Q: The target is a barstar (barnase inhibitor) domain-containing protein from Hymenobacter, possibly just one domain of it: MALDVYWKNYQTASKLGSIEIDTPLENLLYDFGQQVGFPVDPYGSTRLYPTQWERLIVMADSSGFPTQQLRHIQAAIPADQPQGILILEGD

The starting binder is a nanobody, numbered sequentially: QVQLVESGGGLVQAGGSLRLSCAASGYTDSAKAYGWFRQAPGKEREGVAAMFSDSPNPLYADSVKGRFTISRDKGKNTVYLQMDSLKPEDTATYYCAAYRLDSRGRLYYQWGQGTQVTVSS

Backbone model:
């Protein structure tokens, strides 16, 4: 089961990557939701700004969650399309 | 010139307590978060605890929850790590970190020099 991450701007959407849904990721997203004031359902759909994704990376790093895939997804954000949002989709 | 200086490390028996301090000298607090990391010999550095400047809710690694407490004294620009019920597995060099964004919005870390914590059985 994977959490898929897409980049969406006004007219386009593209997949940035995926993260395996496991207990550590569920815990990280729960803590993130408590920090930002809205729940992140790993099996649903969530919208995040790039700065919120950066916060997620800091939270992961600080609590011992591997950040390699999170940073890879961040690096895949199109540099020439700064207007947009990350869409997290759990199946 | 080091802007983050850790102190409070030492040798302690298992079950004991230590309080680490991280002094942020000579600057206005603009960090997004402060945290503690640790690195044992032969292992990668791992996050232990953090607190964001805009949230009352600290974060902890599972291995230290209920035993360690991060806190901050804004008046002294100092971040603390209270470590209770210490175990030999907690033996490591502990580093303070400040999480900052540069002018392009890129995340970078400012690190202290580290303080040694040794827990004997």
């Amino acid at each position: 089961m994977a959490l898929d991450v897409y980049w969406k701007n006004y007219q386009t959407a593209s997949k940035l990557g995926s993260i395996e849904i496991d207990t550590p990721l569920e815990n990280l997203l729960y803590d993130f939701g408590q920090q930002v004031g809205f729940p992140v359902d790993p099996y649903g759909s969530t919208r995040l700004y790039p700065t919120q994704w950066e916060r997620l990376i800091v939270m992961a790093d600080s609590s011992g969650f591997p950040t390699q895939q999170l940073r890879h997804i961040q690096a895949a954000i199109p540099a020439d399309q700064p207007q947009g949002i990350l869409i997290l989709e759990g199946d | 010139q080091v802007q983050l200086v850790e102190s409070g490390g030492g040798l302690v028996q298992a079950g004991g307590s230590l309080r680490l301090s991280c002094a942020a000298s000579g600057y206005t607090d603009s960090a997004k978060a402060y945290g503690w990391f640790r690195q044992a010999p032969g292992k990668e550095r791992e996050g232990v605890a953090a607190m964001f400047s805009d949230s009352p809710n600290p974060l902890y690694a599972d291995s230290v929850k209920g035993r360690f407490t991060i806190s901050r004294d804004k008046g002294k620009n100092t971040v603390y790590l209270q470590m209770d019920s210490l175990k030999p597995e907690d033996t490591a060099t502990y580093y303070c970190a400040a999480y900052r964004l540069d002018s392009r919005g890129r995340l970078y870390y400012q690190w202290g020099q580290g303080t040694q914590v040794t827990v004997s059985s």

Every structure and binding effect discussed here is a prediction rather than a measurement.

Q: The first round puts glutamate in place of the binder's Asp54, which forms a salt bridge with target Arg55, and isoleucine in place of Leu107, which rests against target Val58. What happens?

A: Predicted binding is sharply reduced, and the model finds no reliable pose. Both mutations preserve chemical character, so reach or shape may matter, but their effects cannot be separated.

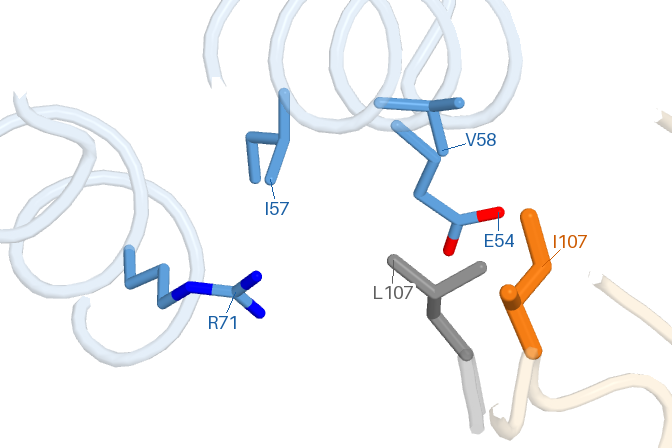
Isoleucine in place of Leu107, overlaid on the earlier pose near target Ile57 and Val58, with the old side chain gray, the new one orange and target residues blue. Here and below, any dashes link polar atoms that lie close in one sampled model; a bond that most other predictions lack is treated as absent in the text.

Q: What about arginine in place of Leu101, which grazes target Glu54, with phenylalanine in place of Tyr109, which lies against target Asp61 and hydrogen-bonds to it?

A: The variant is much less likely to bind, by the model, and has no dependable pose. Phenylalanine lacks tyrosine's hydrogen-bonding hydroxyl, though the arginine could also be responsible.

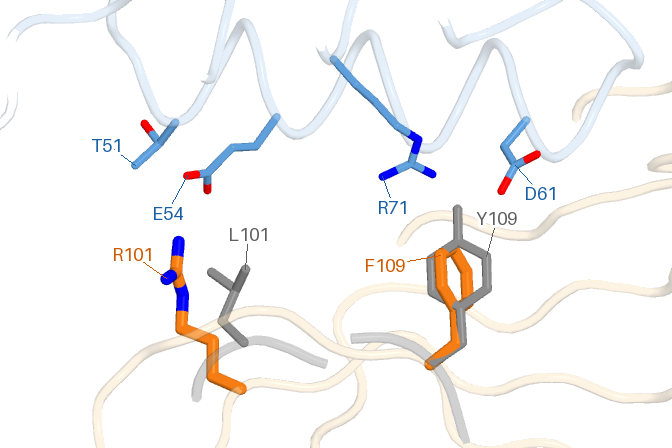
Arginine in place of Leu101 and phenylalanine in place of Tyr109, overlaid near target Glu54 and Asp61.

Q: Leu59, in CDR2, sits against target Met59. How does glycine in its place fare?

A: Predicted binding is greatly reduced, leaving the pose uncertain. Removing the side chain probably sacrifices a useful hydrophobic contact.

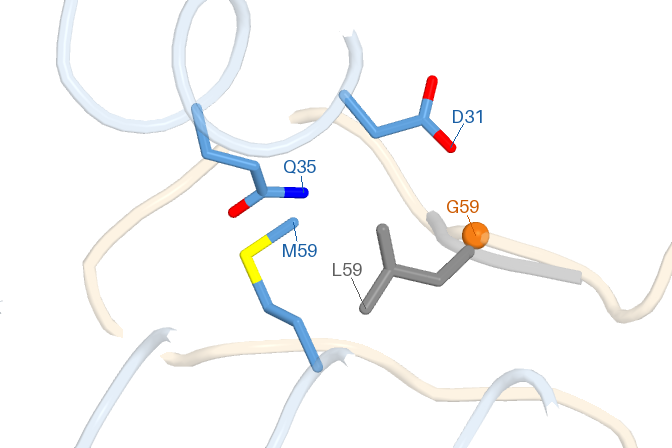
Glycine in place of Leu59, overlaid near target Gln35 and Met59.

Q: Tyr99, in CDR3, covers target Val58 and hydrogen-bonds to target Ser62. And with aspartate in its place?

A: By the model, this is far less likely to bind, and no clear pose emerges. A short, charged side chain is presumably poor cover for a nonpolar valine.

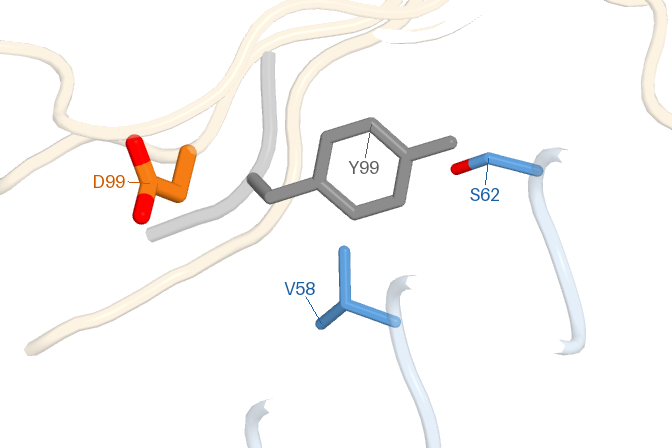
Aspartate in place of Tyr99, overlaid near target Val58 and Ser62.

Q: Gly105, also in CDR3, only brushes target Glu54. What does arginine in its place do?

A: Predicted binding is reduced. Without a trustworthy pose the cause is unclear, although the loop may need glycine's small size or flexibility.

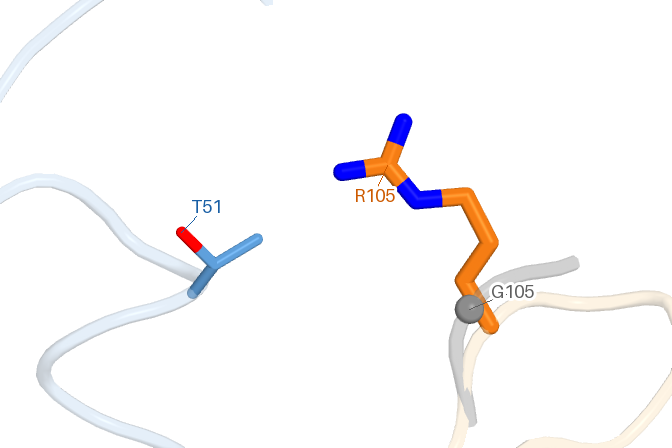
Arginine in place of Gly105, overlaid near target Thr51.

Q: What about proline in place of CDR2's Phe52, which lies across target Arg55, Val58 and Met59?

A: Predicted binding is heavily reduced, with no settled pose. Proline removes a broad aromatic surface and restricts the backbone, and either could hurt.

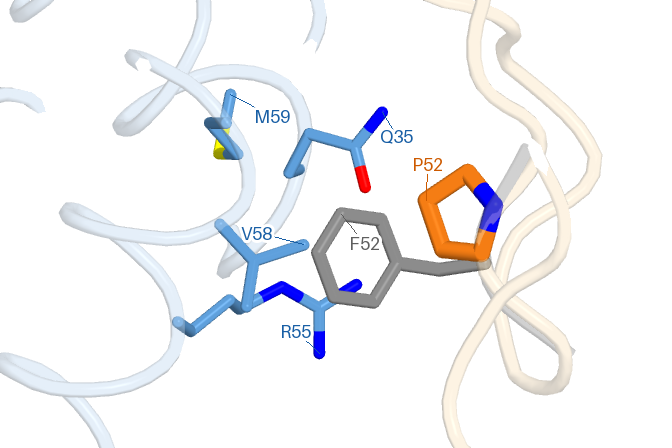
Proline in place of Phe52, overlaid near target Arg55, Val58 and Met59.

Q: Next comes arginine in place of both Ser55, which hydrogen-bonds to target Gln35, and Tyr99, the partner of target Val58 and Ser62. Tryptophan also goes in place of Tyr109, against target Asp61. The result?

A: This combination is much less likely to bind, by the model, which cannot place it reliably. Several hydrogen-bonding contacts are disturbed together, so no single mutation can be blamed.

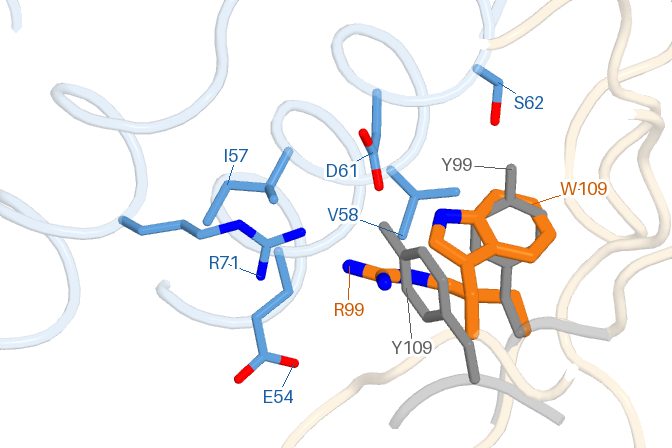
Arginine in place of Tyr99 and tryptophan in place of Tyr109, overlaid near target Val58, Asp61 and Ser62.

Q: Suppose arginine in place of Tyr99, by target Val58, comes with aspartate in place of Ser55, by target Gln35?

A: Predicted binding is again steeply reduced, without a convincing pose. Losing Tyr99's ring is a plausible cause, but the aspartate may contribute.

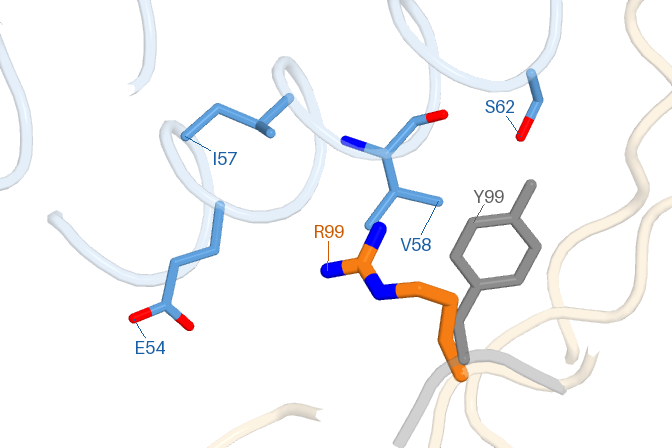
Arginine in place of Tyr99, overlaid near target Val58 and Ser62.

Q: Now valine goes in place of Ala31, alanine in place of Ser53 and valine in place of Arg104. None of the old residues consistently touches the target. What follows?

A: Predicted binding is improved, and this becomes the running best. Of the new residues only Val104 reaches the target, just skimming Ala79. The binder's Ala33 and Leu59 gain contact with target Val58, while its Phe52 leaves target Met59. The backbone hydrogen bond to target Ser62 passes from binder Val48 to Ala61, and binder Asn57 loses its bond to target Gln35. The benefit may come from the loops settling differently, but cannot be assigned to one mutation.

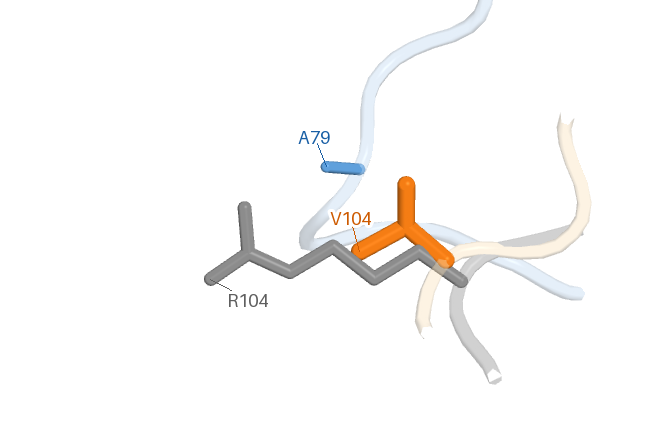
Valine in place of Arg104 near target Ala79, with the old binder laid onto the new pose.

Q: In that design Leu59 touches target Val58 and Met59. What about tryptophan in its place?

A: Predicted binding is markedly reduced, and the pose is doubtful. With glycine also faring badly, this spot seems to suit a medium-sized hydrophobic side chain.

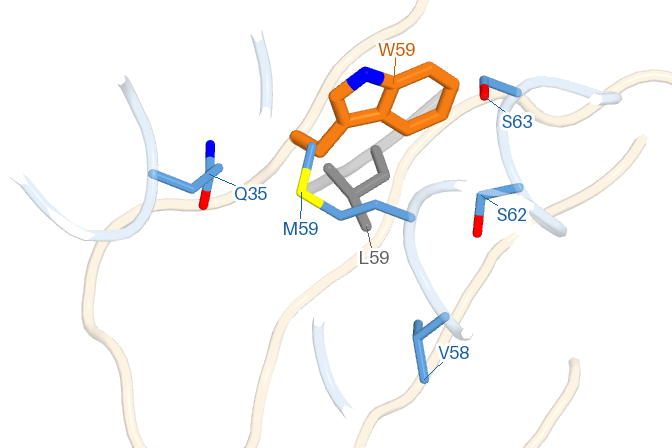
Tryptophan in place of Leu59 near target Val58, Met59 and Ser62.

Q: Neither Lys32 in CDR1 nor Arg100 in CDR3 has a lasting target contact. How does leucine in place of each fare?

A: The design is more likely to bind, by the model, so both mutations join the running best. Leu32 lightly touches target Glu54, Leu100 still makes no stable contact, and the backbone of binder Gly105 gains a hydrogen bond to target Gln74. These small changes explain little, so an indirect effect on loop shape is possible.

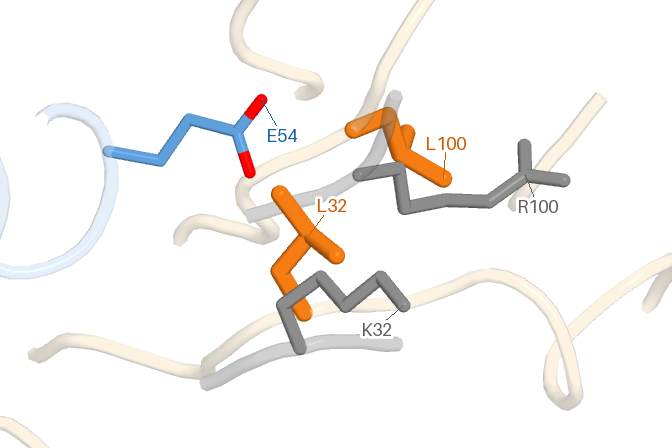
Leucine in place of Lys32 and of Arg100, with target Glu54.

Q: Tyr109 now rests on target Asp61 and Arg71, still hydrogen-bonding to the aspartate. What does glutamine in its place do?

A: Predicted binding is reduced. Glutamine hydrogen-bonds to both target residues but loses the ring's packing. Elsewhere, binder Leu59 shifts from target Val58 to Gln35, and binder Leu107 gains a backbone bond to target Arg71. Hydrogen bonds alone apparently cannot replace the aromatic surface.

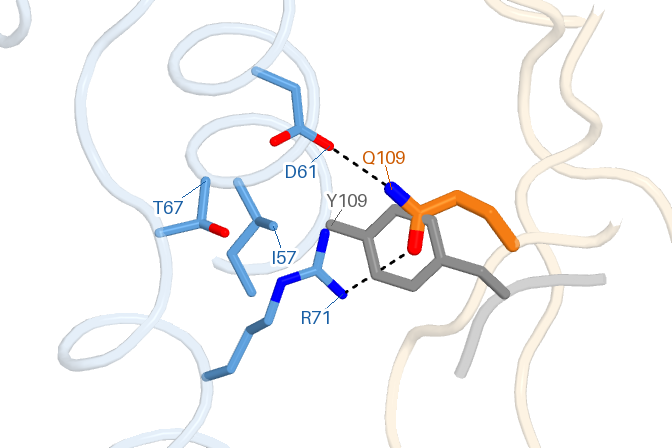
Glutamine in place of Tyr109 near target Asp61 and Arg71.

Q: Leu107 leans on target Ile57, and its backbone hydrogen-bonds to target Gln74. And with glycine in its place?

A: Predicted binding is improved, making this the running best. Gly107 gives up the Ile57 contact, but its backbone bonds to both Glu54 and Gln74 of the target. Binder Tyr99 trades a hydrogen bond with target Asp61 for one with Glu54, and binder Phe52 gains contact with target Gln35 and Met59. Binder Leu59 loses target Val58, and Gly105 its bond to target Gln74. Glycine probably lets CDR3 fit closer, offering its backbone to polar side chains.

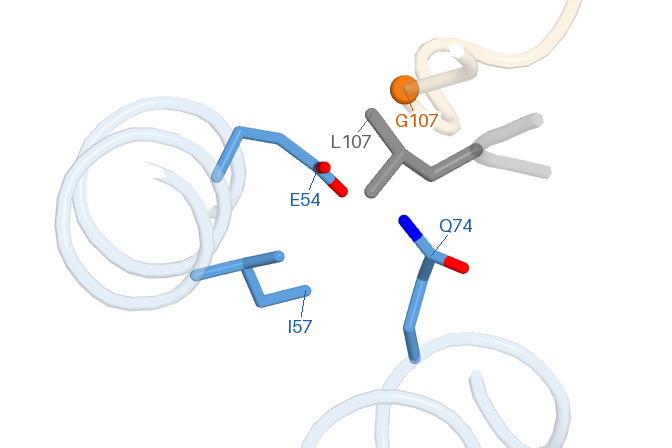
Glycine in place of Leu107 near target Glu54, Ile57 and Gln74.

Q: Take valine in place of Ala33, which touches target Val58, glycine in place of Asn57, which grazes target Gln35, and phenylalanine in place of Tyr109, bonded to target Asp61. What then?

A: By the model, the variant is far less likely to bind, and its pose is unresolved. The missing hydroxyl is again a suspect, as are crowding by valine and a looser CDR2.

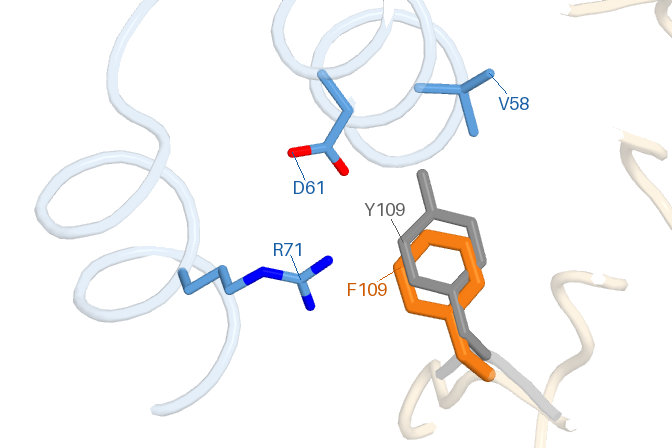
Phenylalanine in place of Tyr109, overlaid near target Asp61 and Arg71.

Q: What if phenylalanine in place of Tyr109, at target Asp61, is paired with arginine in place of Leu59, at target Met59?

A: Predicted binding is severely reduced, with no credible pose. This puts a charge beside nonpolar methionine and removes the hydroxyl that bonds to Asp61; either might be enough.

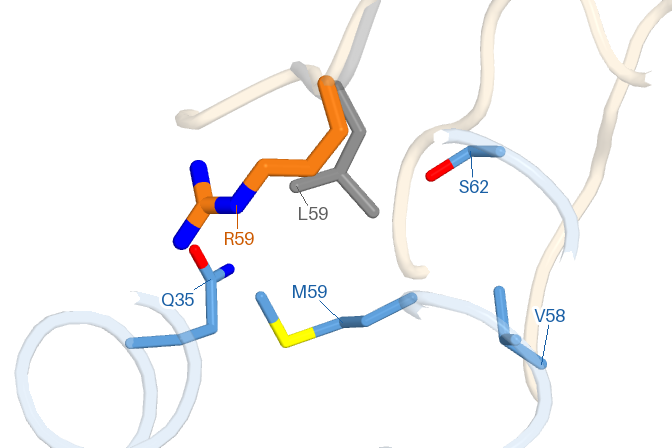
Arginine in place of Leu59, overlaid near target Val58 and Met59.

Q: Tyr99 now lies against target Glu54 and Val58, hydrogen-bonding to target Glu54 and Gln74. How does tryptophan in its place do?

A: Predicted binding is greatly reduced. Tryptophan contacts target Glu54, Arg55 and Val58 but makes neither hydrogen bond. Binder Asn57 regains its bond to target Gln35, yet the binder's Ala33, Val104 and Arg106 lose contacts with target Val58, Ala79 and Gln74, respectively. The larger ring probably displaces CDR3 and cannot stand in for the hydroxyl.

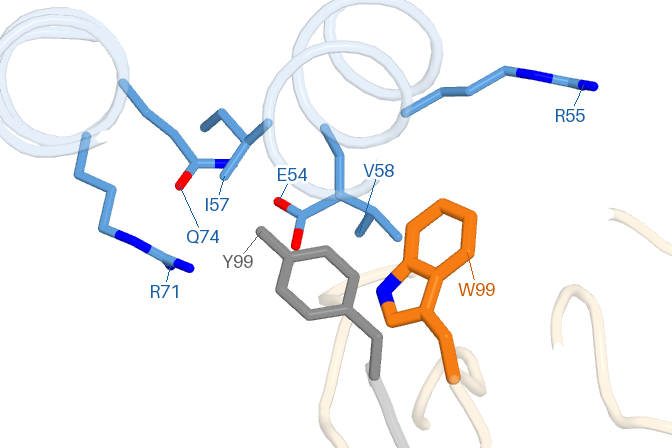
Tryptophan in place of Tyr99 near target Glu54, Arg55, Val58 and Gln74.

Q: Consider tyrosine in place of both Ala50, which brushes target Val58 and Ser62, and Asp54, salt-bridged to target Arg55, plus glutamine in place of Leu101, against target Glu54. The outcome?

A: It is much less likely to bind, by the model, and lacks a reliable pose. Crowding at position 50, the lost salt bridge and altered packing at 101 are all possible causes.

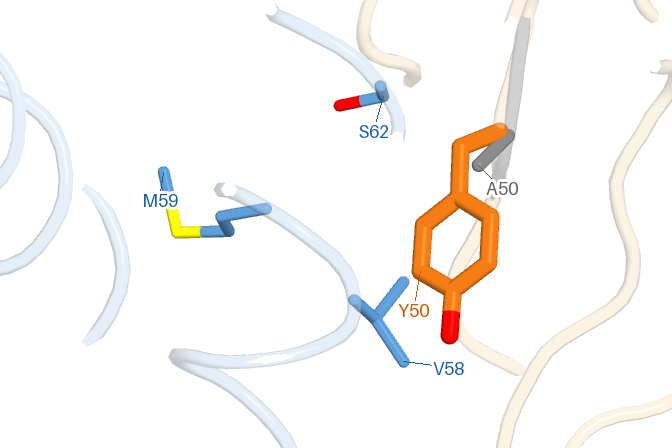
Tyrosine in place of Ala50, overlaid near target Val58, Met59 and Ser62.

Q: Which design is best overall?

A: The one carrying valine in place of Ala31 and Arg104, leucine in place of Lys32 and Arg100, alanine in place of Ser53, and glycine in place of Leu107. Its predicted binding is greatly improved over the start, and the model is confident of its interface.

Its sequence is: QVQLVESGGGLVQAGGSLRLSCAASGYTDSVLAYGWFRQAPGKEREGVAAMFADSPNPLYADSVKGRFTISRDKGKNTVYLQMDSLKPEDTATYYCAAYLLDSVGRGYYQWGQGTQVTVSS

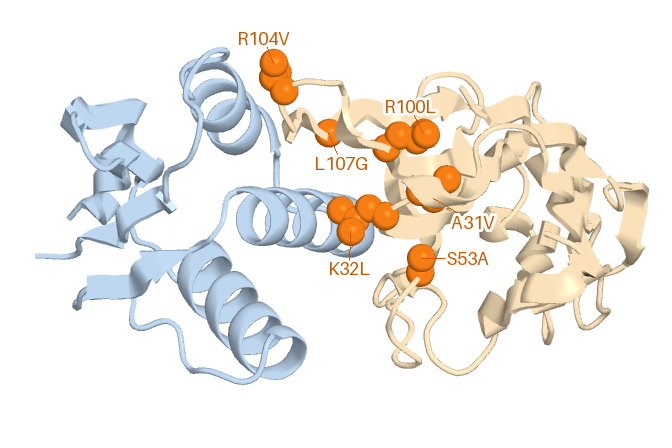
The final complex, with the target pale blue, the binder pale orange and side chains that differ from the start as orange spheres.

Q: What does this target want from a binder?

A: The predictions favor nonpolar cover for its helical Val58 and Met59, supplied by the binder's Ala33, aromatic Phe52, medium-sized Leu59 and Tyr99. Around that patch they favor well-placed polar partners: binder Tyr99 for target Glu54 and Gln74, Tyr109 for target Asp61, and Asp54 for target Arg55, though Asp54 is never changed alone. Both tyrosines seem to serve by combining a ring with a hydroxyl.

In CDR3, the predictions favor glycine at 105 and 107, while binder Arg106 hydrogen-bonds to the target backbone at Gln74, Ala75 and Ile77. Nonpolar replacements at peripheral loop positions help in combination. They disfavor glycine or tryptophan at binder position 59, proline at 52, arginine at 105, and giving up either tyrosine.